Side-chain swaps in a minibinder for a Nocardia SseB family protein

Target, an SseB family protein from Nocardia (possibly one domain of it): MGDEDGVARFRSEVAAFYAGFGQSELLVSAFRDAVLFVPLTGDDRIFTSEVGGVHWICAFTSVEELAAYWQRRGAVTPPREYRYHTLRGDRLAEYAAGRAKPTGVMVDAVGTTPMAFPPAIQEDQKGTATVGVV

Starting binder, a helical minibinder of 81 residues: NEEEELEEIRENFLDMLKKFMKEAERFYKAGLISEEQYEHAKQSYEYLYKDAERAPLKDIRKVIRDMGPYLAKFLSILLIQ

Computed backbone of the complex, before any changes:
Amino acid sequence: MGDEDGVARFRSEVAAFYAGFGQSELLVSAFRDAVLFVPLTGDDRIFTSEVGGVHWICAFTSVEELAAYWQRRGAVTPPREYRYHTLRGDRLAEYAAGRAKPTGVMVDAVGTTPMAFPPAIQEDQKGTATVGVV
Amino acid sequence: NEEEELEEIRENFLDMLKKFMKEAERFYKAGLISEEQYEHAKQSYEYLYKDAERAPLKDIRKVIRDMGPYLAKFLSILLIQ
């Protein structure tokens, strides 16, 4: 039972979406179960980037995807020096939902099949705060 | 009520897309993205905005969820700046 199983189903559901055969419920379930690399700031808080009035957590299915993202942003840090935690998607969604500002999750932002989970879409059923990555 | 909640979800999503497009225009004018990237952003915006604006209100959550790949491609241009 490796961590690879935790992202393999997620990658498969993303691929299905790109091929036109995706089902939202399966993608959301796979995201929640996925074990993702989540970059940290220098003070060990989860890194976010604000675009469009929304704070985005950039999460990754591998350290290679995380490193590629930082390199595209101009970072010169060696890969083993990137600060990150590994978190399940359900914990990440709970974190995003608890933030005061609208927060979404973007997975594999510079990969070949990135996937976005905007805030307040799936989990906020009963008047909970509007932050709701799946 | 539920209808007000769904309308707010649609409005917030459309507002987010408008802000994405405003950021893309700013980046293009600053030379941070190419004309090709900017044109792609415009096409993504027009597609996503029309679909979300015209979706039946009862379907808005699913419509937004199903836009994941297109939203990701649009957002990806902006997040690397």
């Amino acid at each position: 039972m490796g961590d690879e199983d935790g992202v393999a189903r997620f990658r498969s559901e993303v691929a299905a979406f790109y091929a036109g055969f995706g089902q939202s419920e399966l993608l959301v379930s796979a995201f929640r179960d996925a074990v993702l690399f989540v970059p940290l700031t220098g003070d060990d808080r989860i890194f976010t980037s604000e675009v469009g009035g929304v704070h985005w957590i950039c999460a990754f299915t591998s350290v290679e995807e995380l490193a590629a993202y930082w390199q595209r942003r101009g970072a010169v840090t060696p890969p083993r020096e990137y600060r990150y935690h590994t978190l399940r998607g359900d914990r990440l969604a709970e974190y995003a939902a608890g933030r005061a500002k609208p927060t979404g999750v973007m997975v594999d932002a510079v990969g070949t099949t990135p996937m976005a989970f905007p805030p307040a879409i799936q989990e906020d059923q009963k008047g909970t705060a509007t932050v709701g990555v799946v | 009520n539920e209808e007000e909640e769904l309308e707010e979800i649609r409005e917030n999503f459309l507002d987010m897309l408008k802000k994405f497009m405003k950021e893309a225009e700013r980046f293009y004018k600053a030379g941070l993205i190419s004309e090709e990237q900017y044109e792609h952003a415009k096409q993504s915006y027009e597609y996503l905005y029309k679909d979300a604006e015209r979706a039946p209100l009862k379907d808005i959550r699913k419509v937004i969820r199903d836009m994941g790949p297109y939203l990701a491609k649009f957002l990806s241009i902006l997040l690397i700046q």

The site centres on target strands bearing Val51, Val54, Trp56, Met106 and Ala116. Around them lie loops containing Gly52, Ala109 and Pro118, and helices carrying Phe17, Ser24, Tyr69 and Arg72. The binder lays helix 3 across this surface, with helix 1 alongside. All structures and binding outcomes here are computed, not measured. Each candidate is compared with the parent, the best design up to that point.

1. Binder Asn12, in helix 1, has no steady contact with the target. Does N12T make the binder stickier?

Prediction: No, less sticky. Thr12 finds no lasting partner either, and binder Leu75 loses its contact with target Val51. The contacts do not explain how a swap at this position has that effect.

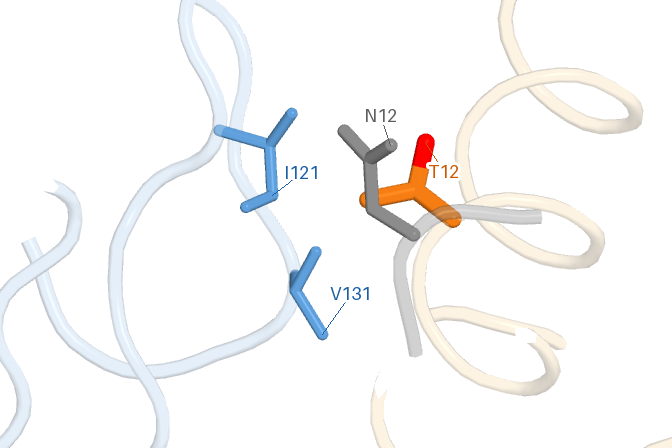
N12T near target Ile121 and Val131, with the old side chain gray, the new one orange and target residues blue. In every panel, a dashed line is a polar contact in that particular model; the text counts only contacts that most of the models share.

2. Binder Lys19, in helix 1, rests against target Gly52, while Asp66, in helix 3, hydrogen-bonds to target Ser24. Does K19L+D66W favour binding or disfavour it?

Prediction: Disfavours it. Leu19 still meets Gly52, and Trp66 trades the hydrogen bond for packing against target Phe17, Gly20 and Gly22. Binder Phe20 shifts from Gly52 to Val54, Glu23 reaches Gly52, and Leu75 leaves Val51. The bulky ring may unsettle the fit, but the two swaps cannot be separated.

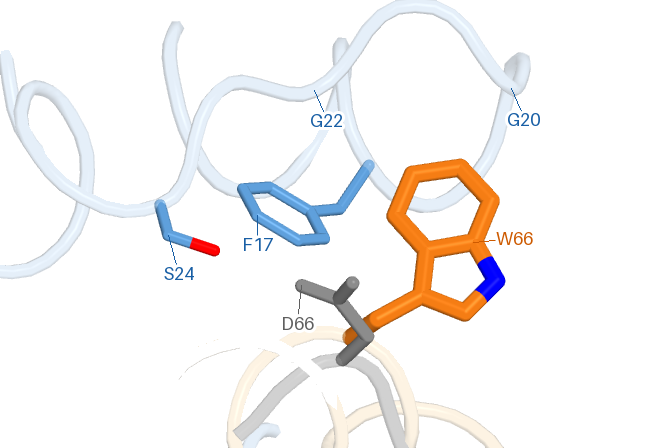
D66W with target Phe17, Gly20, Gly22 and Ser24.

3. Binder Phe20, in helix 1, lies against target Val51, Gly52 and Trp56. Does F20I weaken binding?

Prediction: No, it strengthens it. Ile20 touches only Val51, and binder Glu23 now meets Val51 and hydrogen-bonds to the Gly52 backbone. A smaller hydrophobic side chain probably lets helix 1 settle more comfortably here. F20I is carried forward in the new parent.

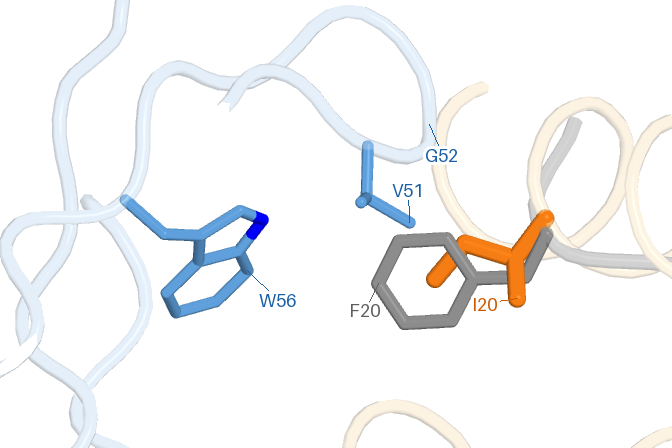
F20I with target Val51, Gly52 and Trp56.

4. Binder Glu23 has those contacts with Val51 and Gly52, and Ile80, at the end of helix 3, leans on target Tyr69 and Arg72. Is binding increased, decreased or unchanged by E23K+I80K?

Prediction: Decreased. Lys23 only grazes target Glu50 and Val51, without the hydrogen bond. Lys80 touches target Val110 and Arg72, putting two positive charges close together. Binder Leu75 also loses target Met106, and Leu79 loses Cys58. The missing bond, the repulsion or both could be responsible.

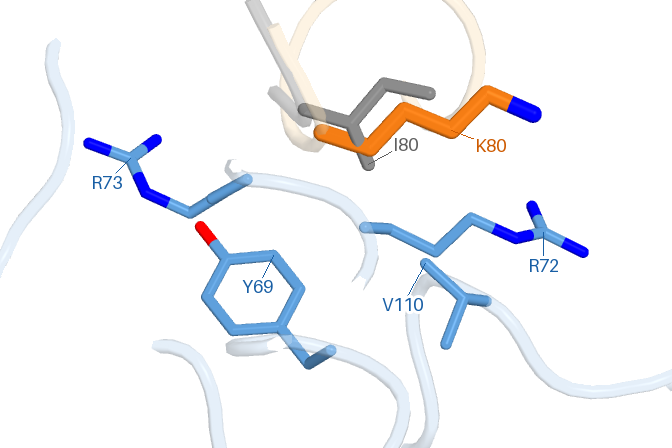
I80K with target Tyr69, Arg72, Arg73 and Val110.

5. In the parent's helix 3, Arg61 brushes target Gln122, Glu123 and Asp124, and Asp66 now only skims Phe17 and Ser24. Should R61K+D66N be considered a downgrade?

Prediction: No, essentially a lateral move. Lys61 settles against target Ile121 and Asn66 against Phe17. Both swaps are conservative and replace faint contacts, which may be why they matter little. The parent is retained.

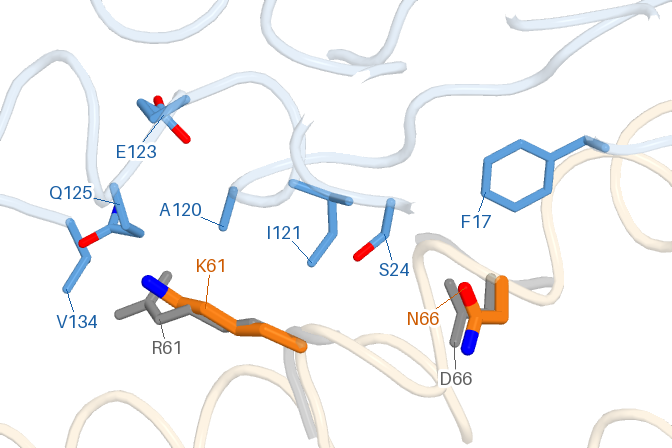
R61K+D66N with target residues including Phe17, Ser24, Ile121 and Glu123.

6. Binder Met21, in helix 1, makes no lasting target contact, while Ile80 sits against target Tyr69 and Arg72. Is M21F+I80V a help, a hindrance or neither for binding?

Prediction: Neither, really. Phe21 stays off the target, and Val80 keeps both of isoleucine's partners. A shorter branched side chain seems sufficient at position 80. Neither swap is kept.

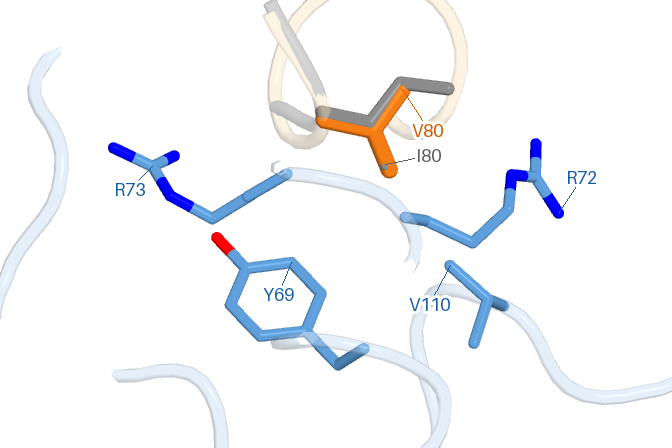
I80V with target Tyr69, Arg72, Arg73 and Val110.

7. In binder helix 3, Arg65 rests on target Ser24, and Leu71 on Ala116 and Pro118. Does R65F+L71V make the binder stickier?

Prediction: No, less sticky. Phe65 spreads over target Phe17, Ser24, Leu27, Val28, Phe117 and Val133, while Val71 holds Ala116 but loses Pro118. Valine's shorter reach and weaker taste for helices may outweigh the added packing, though the phenylalanine could itself be a poor fit.

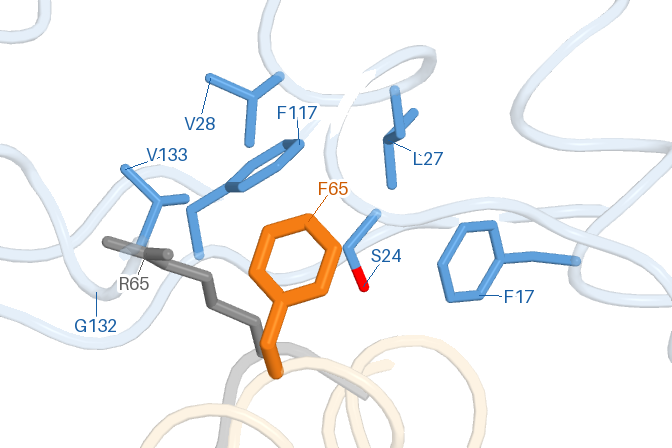
R65F with target residues including Phe17, Ser24, Val28 and Phe117.

8. Binder Glu23 touches target Val51 and hydrogen-bonds to Gly52. Leu79, in helix 3, nestles among target Val51, Trp56, Cys58 and Met106, its backbone hydrogen-bonding to Tyr69 and Arg73. Does E23F+L79M favour binding or disfavour it?

Prediction: Disfavours it, strongly. Phe23 touches Val51 but cannot supply the hydrogen bond. Met79 keeps the backbone bonds, Trp56 and Met106, yet loses Val51 and Cys58. Branched leucine may fill this hollow better, although the loss at position 23 could matter as much.

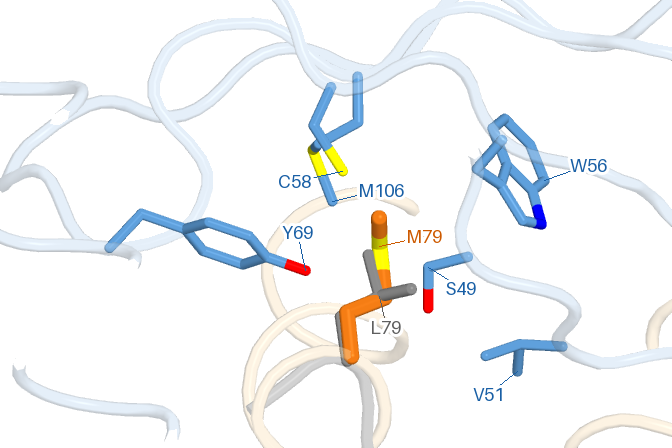
L79M with target residues including Val51, Trp56, Cys58 and Met106.

9. Binder Leu75, in helix 3, fits against target Val51, Trp56 and Met106. Does L75Y weaken binding?

Prediction: Yes, by a large margin. Tyr75 keeps these partners and adds a hydrogen bond to Trp56, but helix 1 is disturbed. Binder Met16 moves from Trp56 to Pro119, Ile20 leaves Val51, and Glu23 touches Gly52 without its hydrogen bond. The larger, more polar ring probably crowds a space suited to leucine.

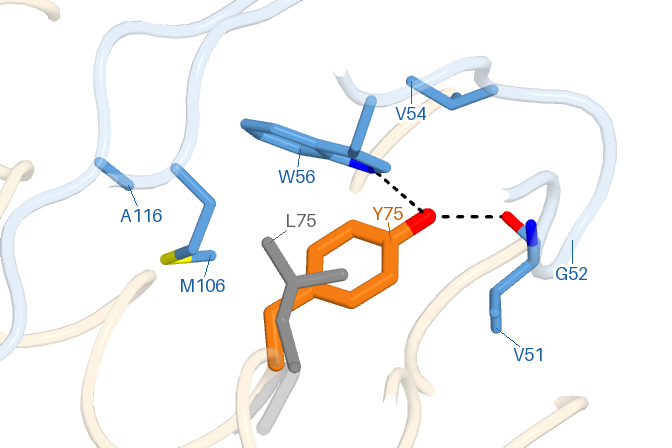
L75Y with target residues including Val51, Trp56 and Met106.

10. Binder Gln43, in helix 2, has no steady target partner. Is binding increased, decreased or unchanged by Q43E?

Prediction: Unchanged, or nearly so. Glu43 also stays clear of the target, and binder Ile64 picks up target Ile121 with no evident benefit. The added charge is presumably too far from the site to matter, and the parent stands.

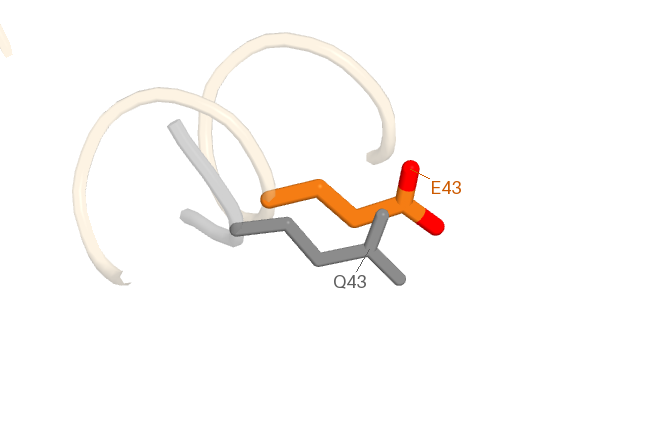
Q43E, with no target residue close enough to be drawn.

11. Binder Glu2, at the start of helix 1, forms no stable contact with the target. Is E2H a downgrade from the parent?

Prediction: No, roughly a lateral move. His2 forms none either, so the negative charge at this tip appears dispensable. The swap is not adopted.

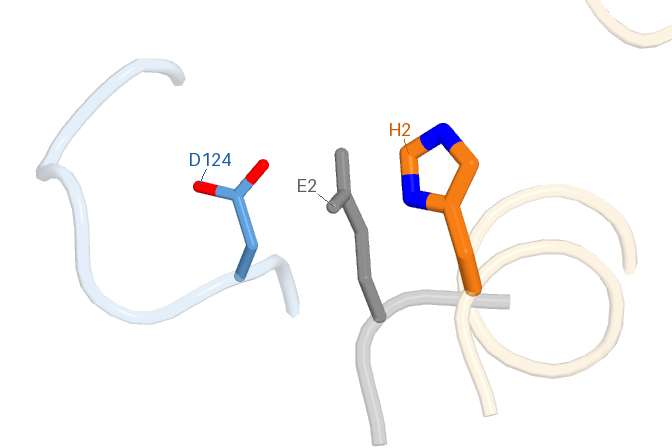
E2H near target Asp124.

12. The parent still has Glu2, without a steady target partner. What is the verdict on E2G: a help, a hindrance or neither?

Prediction: Neither, it seems. Gly2 makes no lasting contact. Glycine can destabilise a helix, but this close to the chain's end it probably costs little. The parent keeps its glutamate.

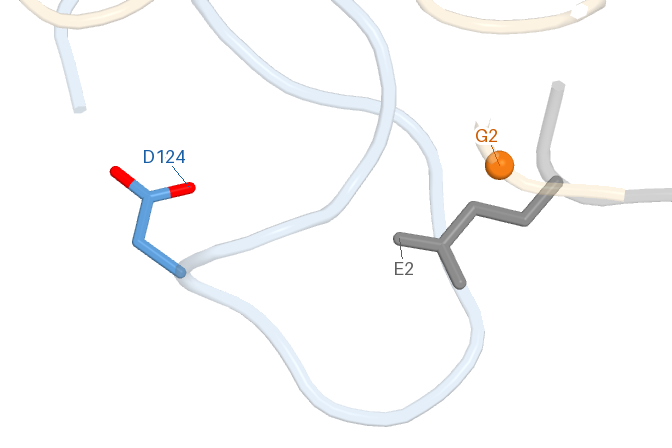
E2G near target Asp124.

13. In binder helix 3, Arg65 lies against target Ser24 and Leu78 against Val51. Does R65V+L78K make the binder stickier?

Prediction: No, far less sticky. Val65 touches target Ser24, Val28 and Ile121, and Lys78 still meets Val51. Binder Ile64 gains Ile121, while Glu23 loses Val51. A charge beside hydrophobic Val51 is a plausible cost, as is valine within a helix, and neither is tested alone.

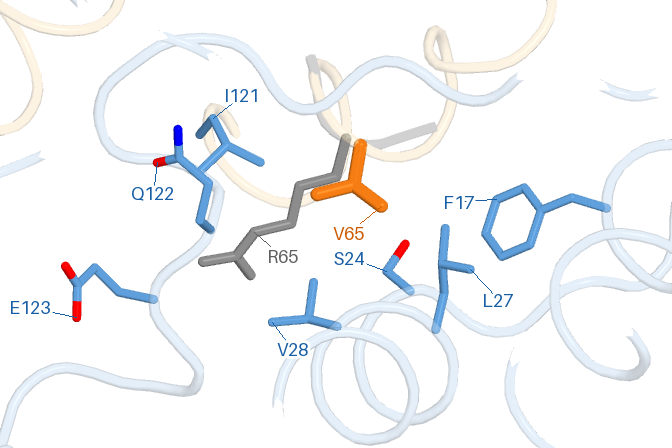
R65V with target residues including Ser24, Val28 and Ile121.

14. Binder Leu71 sits on target Ala116 and Pro118. Does L71W favour binding or disfavour it?

Prediction: Disfavours it, strongly. Trp71 keeps both partners and reaches target Trp56, but binder Glu23 loses its hydrogen bond to Gly52. As with tyrosine at position 75, a large ring seems to push helix 1 out of place.

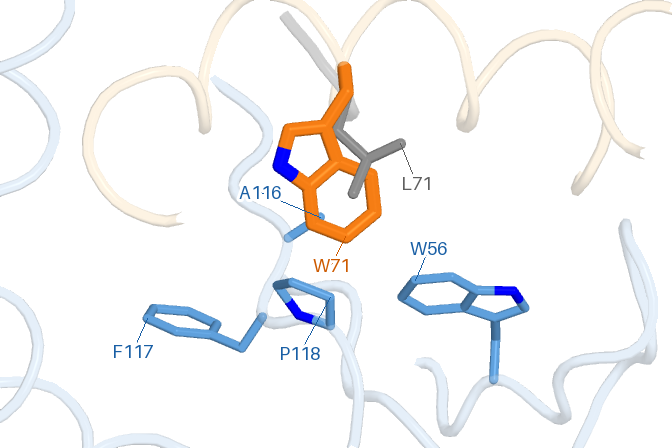
L71W with target Trp56, Ala116, Phe117 and Pro118.

15. In the parent's helix 3, Ser76 makes only glancing contact with target Met106 and Ala109, while Ile80 rests on Tyr69 and Arg72. Does S76R+I80T weaken binding?

Prediction: No, it strengthens it. Arg76 hydrogen-bonds to the backbone of target Ala109 and Gly111 and lies along Val110 and Pro114. Thr80 keeps isoleucine's partners. Arginine's reach and hydrogen-bond donors suit a loop with exposed carbonyls, making it the likelier source of the gain, though the pair is only tested together. Both swaps pass into the new parent.

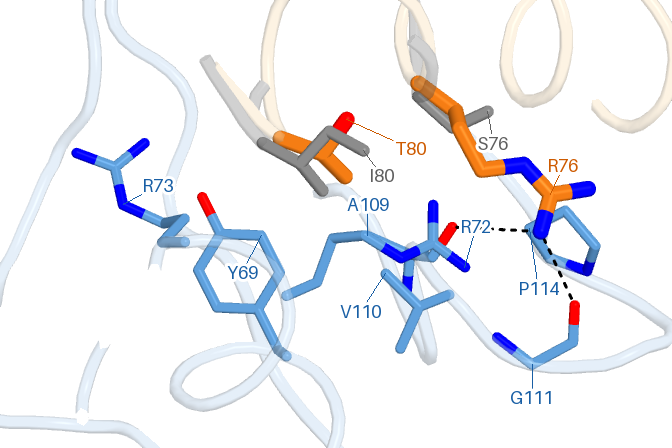
S76R+I80T with target residues including Tyr69, Arg72, Ala109 and Gly111.

16. Binder Met16, in helix 1, covers target Gly52, Val54 and Trp56, and Arg65 touches Ser24. Is binding increased, decreased or unchanged by M16Q+R65V?

Prediction: Decreased. Gln16 keeps Val54 and reaches target Pro119 but gives up Gly52 and Trp56, while Val65 touches only Ser24. A polar amide probably suits this hydrophobic patch less than methionine does. Valine at 65 features in both this loss and candidate 13, so it may contribute too.

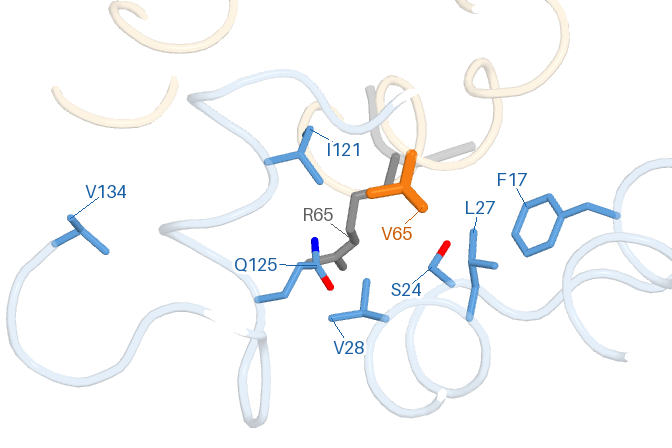
R65V with target residues including Phe17, Ser24 and Val28.

The best design overall is candidate 15, which carries F20I+S76R+I80T. It is predicted to bind better than the starting binder, with a confidently modelled interface.

Final binder: NEEEELEEIRENFLDMLKKIMKEAERFYKAGLISEEQYEHAKQSYEYLYKDAERAPLKDIRKVIRDMGPYLAKFLRILLTQ

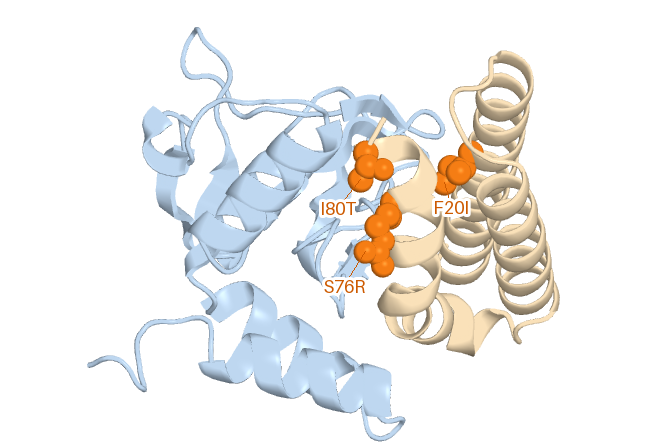
The final complex, with the target pale blue, the binder pale orange and side chains that differ from the start as orange spheres.

For this target, the predictions favour medium-sized hydrophobic side chains over the strands. Binder Leu71 covers target Ala116 and Pro118, while Leu75, Leu78 and Leu79 gather around Val51 and the neighbouring Trp56. From helix 1, Met16 and Ile20 complete the patch, with isoleucine preferred to phenylalanine at 20. Binder Gly68 hydrogen-bonds through its backbone to target Ala116, Pro69 meets Phe17, Tyr18 and Met115, and Ala72 lies close against Met106 and Pro114, though these three binder positions are untested.

At the rim, the predictions favour polar side chains that reach the target's backbone: binder Glu23 to Gly52, and Arg76 to Ala109 and Gly111. Position 80 appears to accept isoleucine, valine or threonine, while positions 2 and 43 tolerate the swaps tried. Binder Asn12, which touches target Ile121 in the final model, is preferred to threonine.

The clearest thing to avoid is a large aromatic ring at binder position 71 or 75, where added contacts come with much weaker predicted binding. Paired swaps also argue, less firmly, against lysine at 78 or 80, a polar residue at 16, tryptophan at 66, and replacing Glu23, Arg65 or Leu79.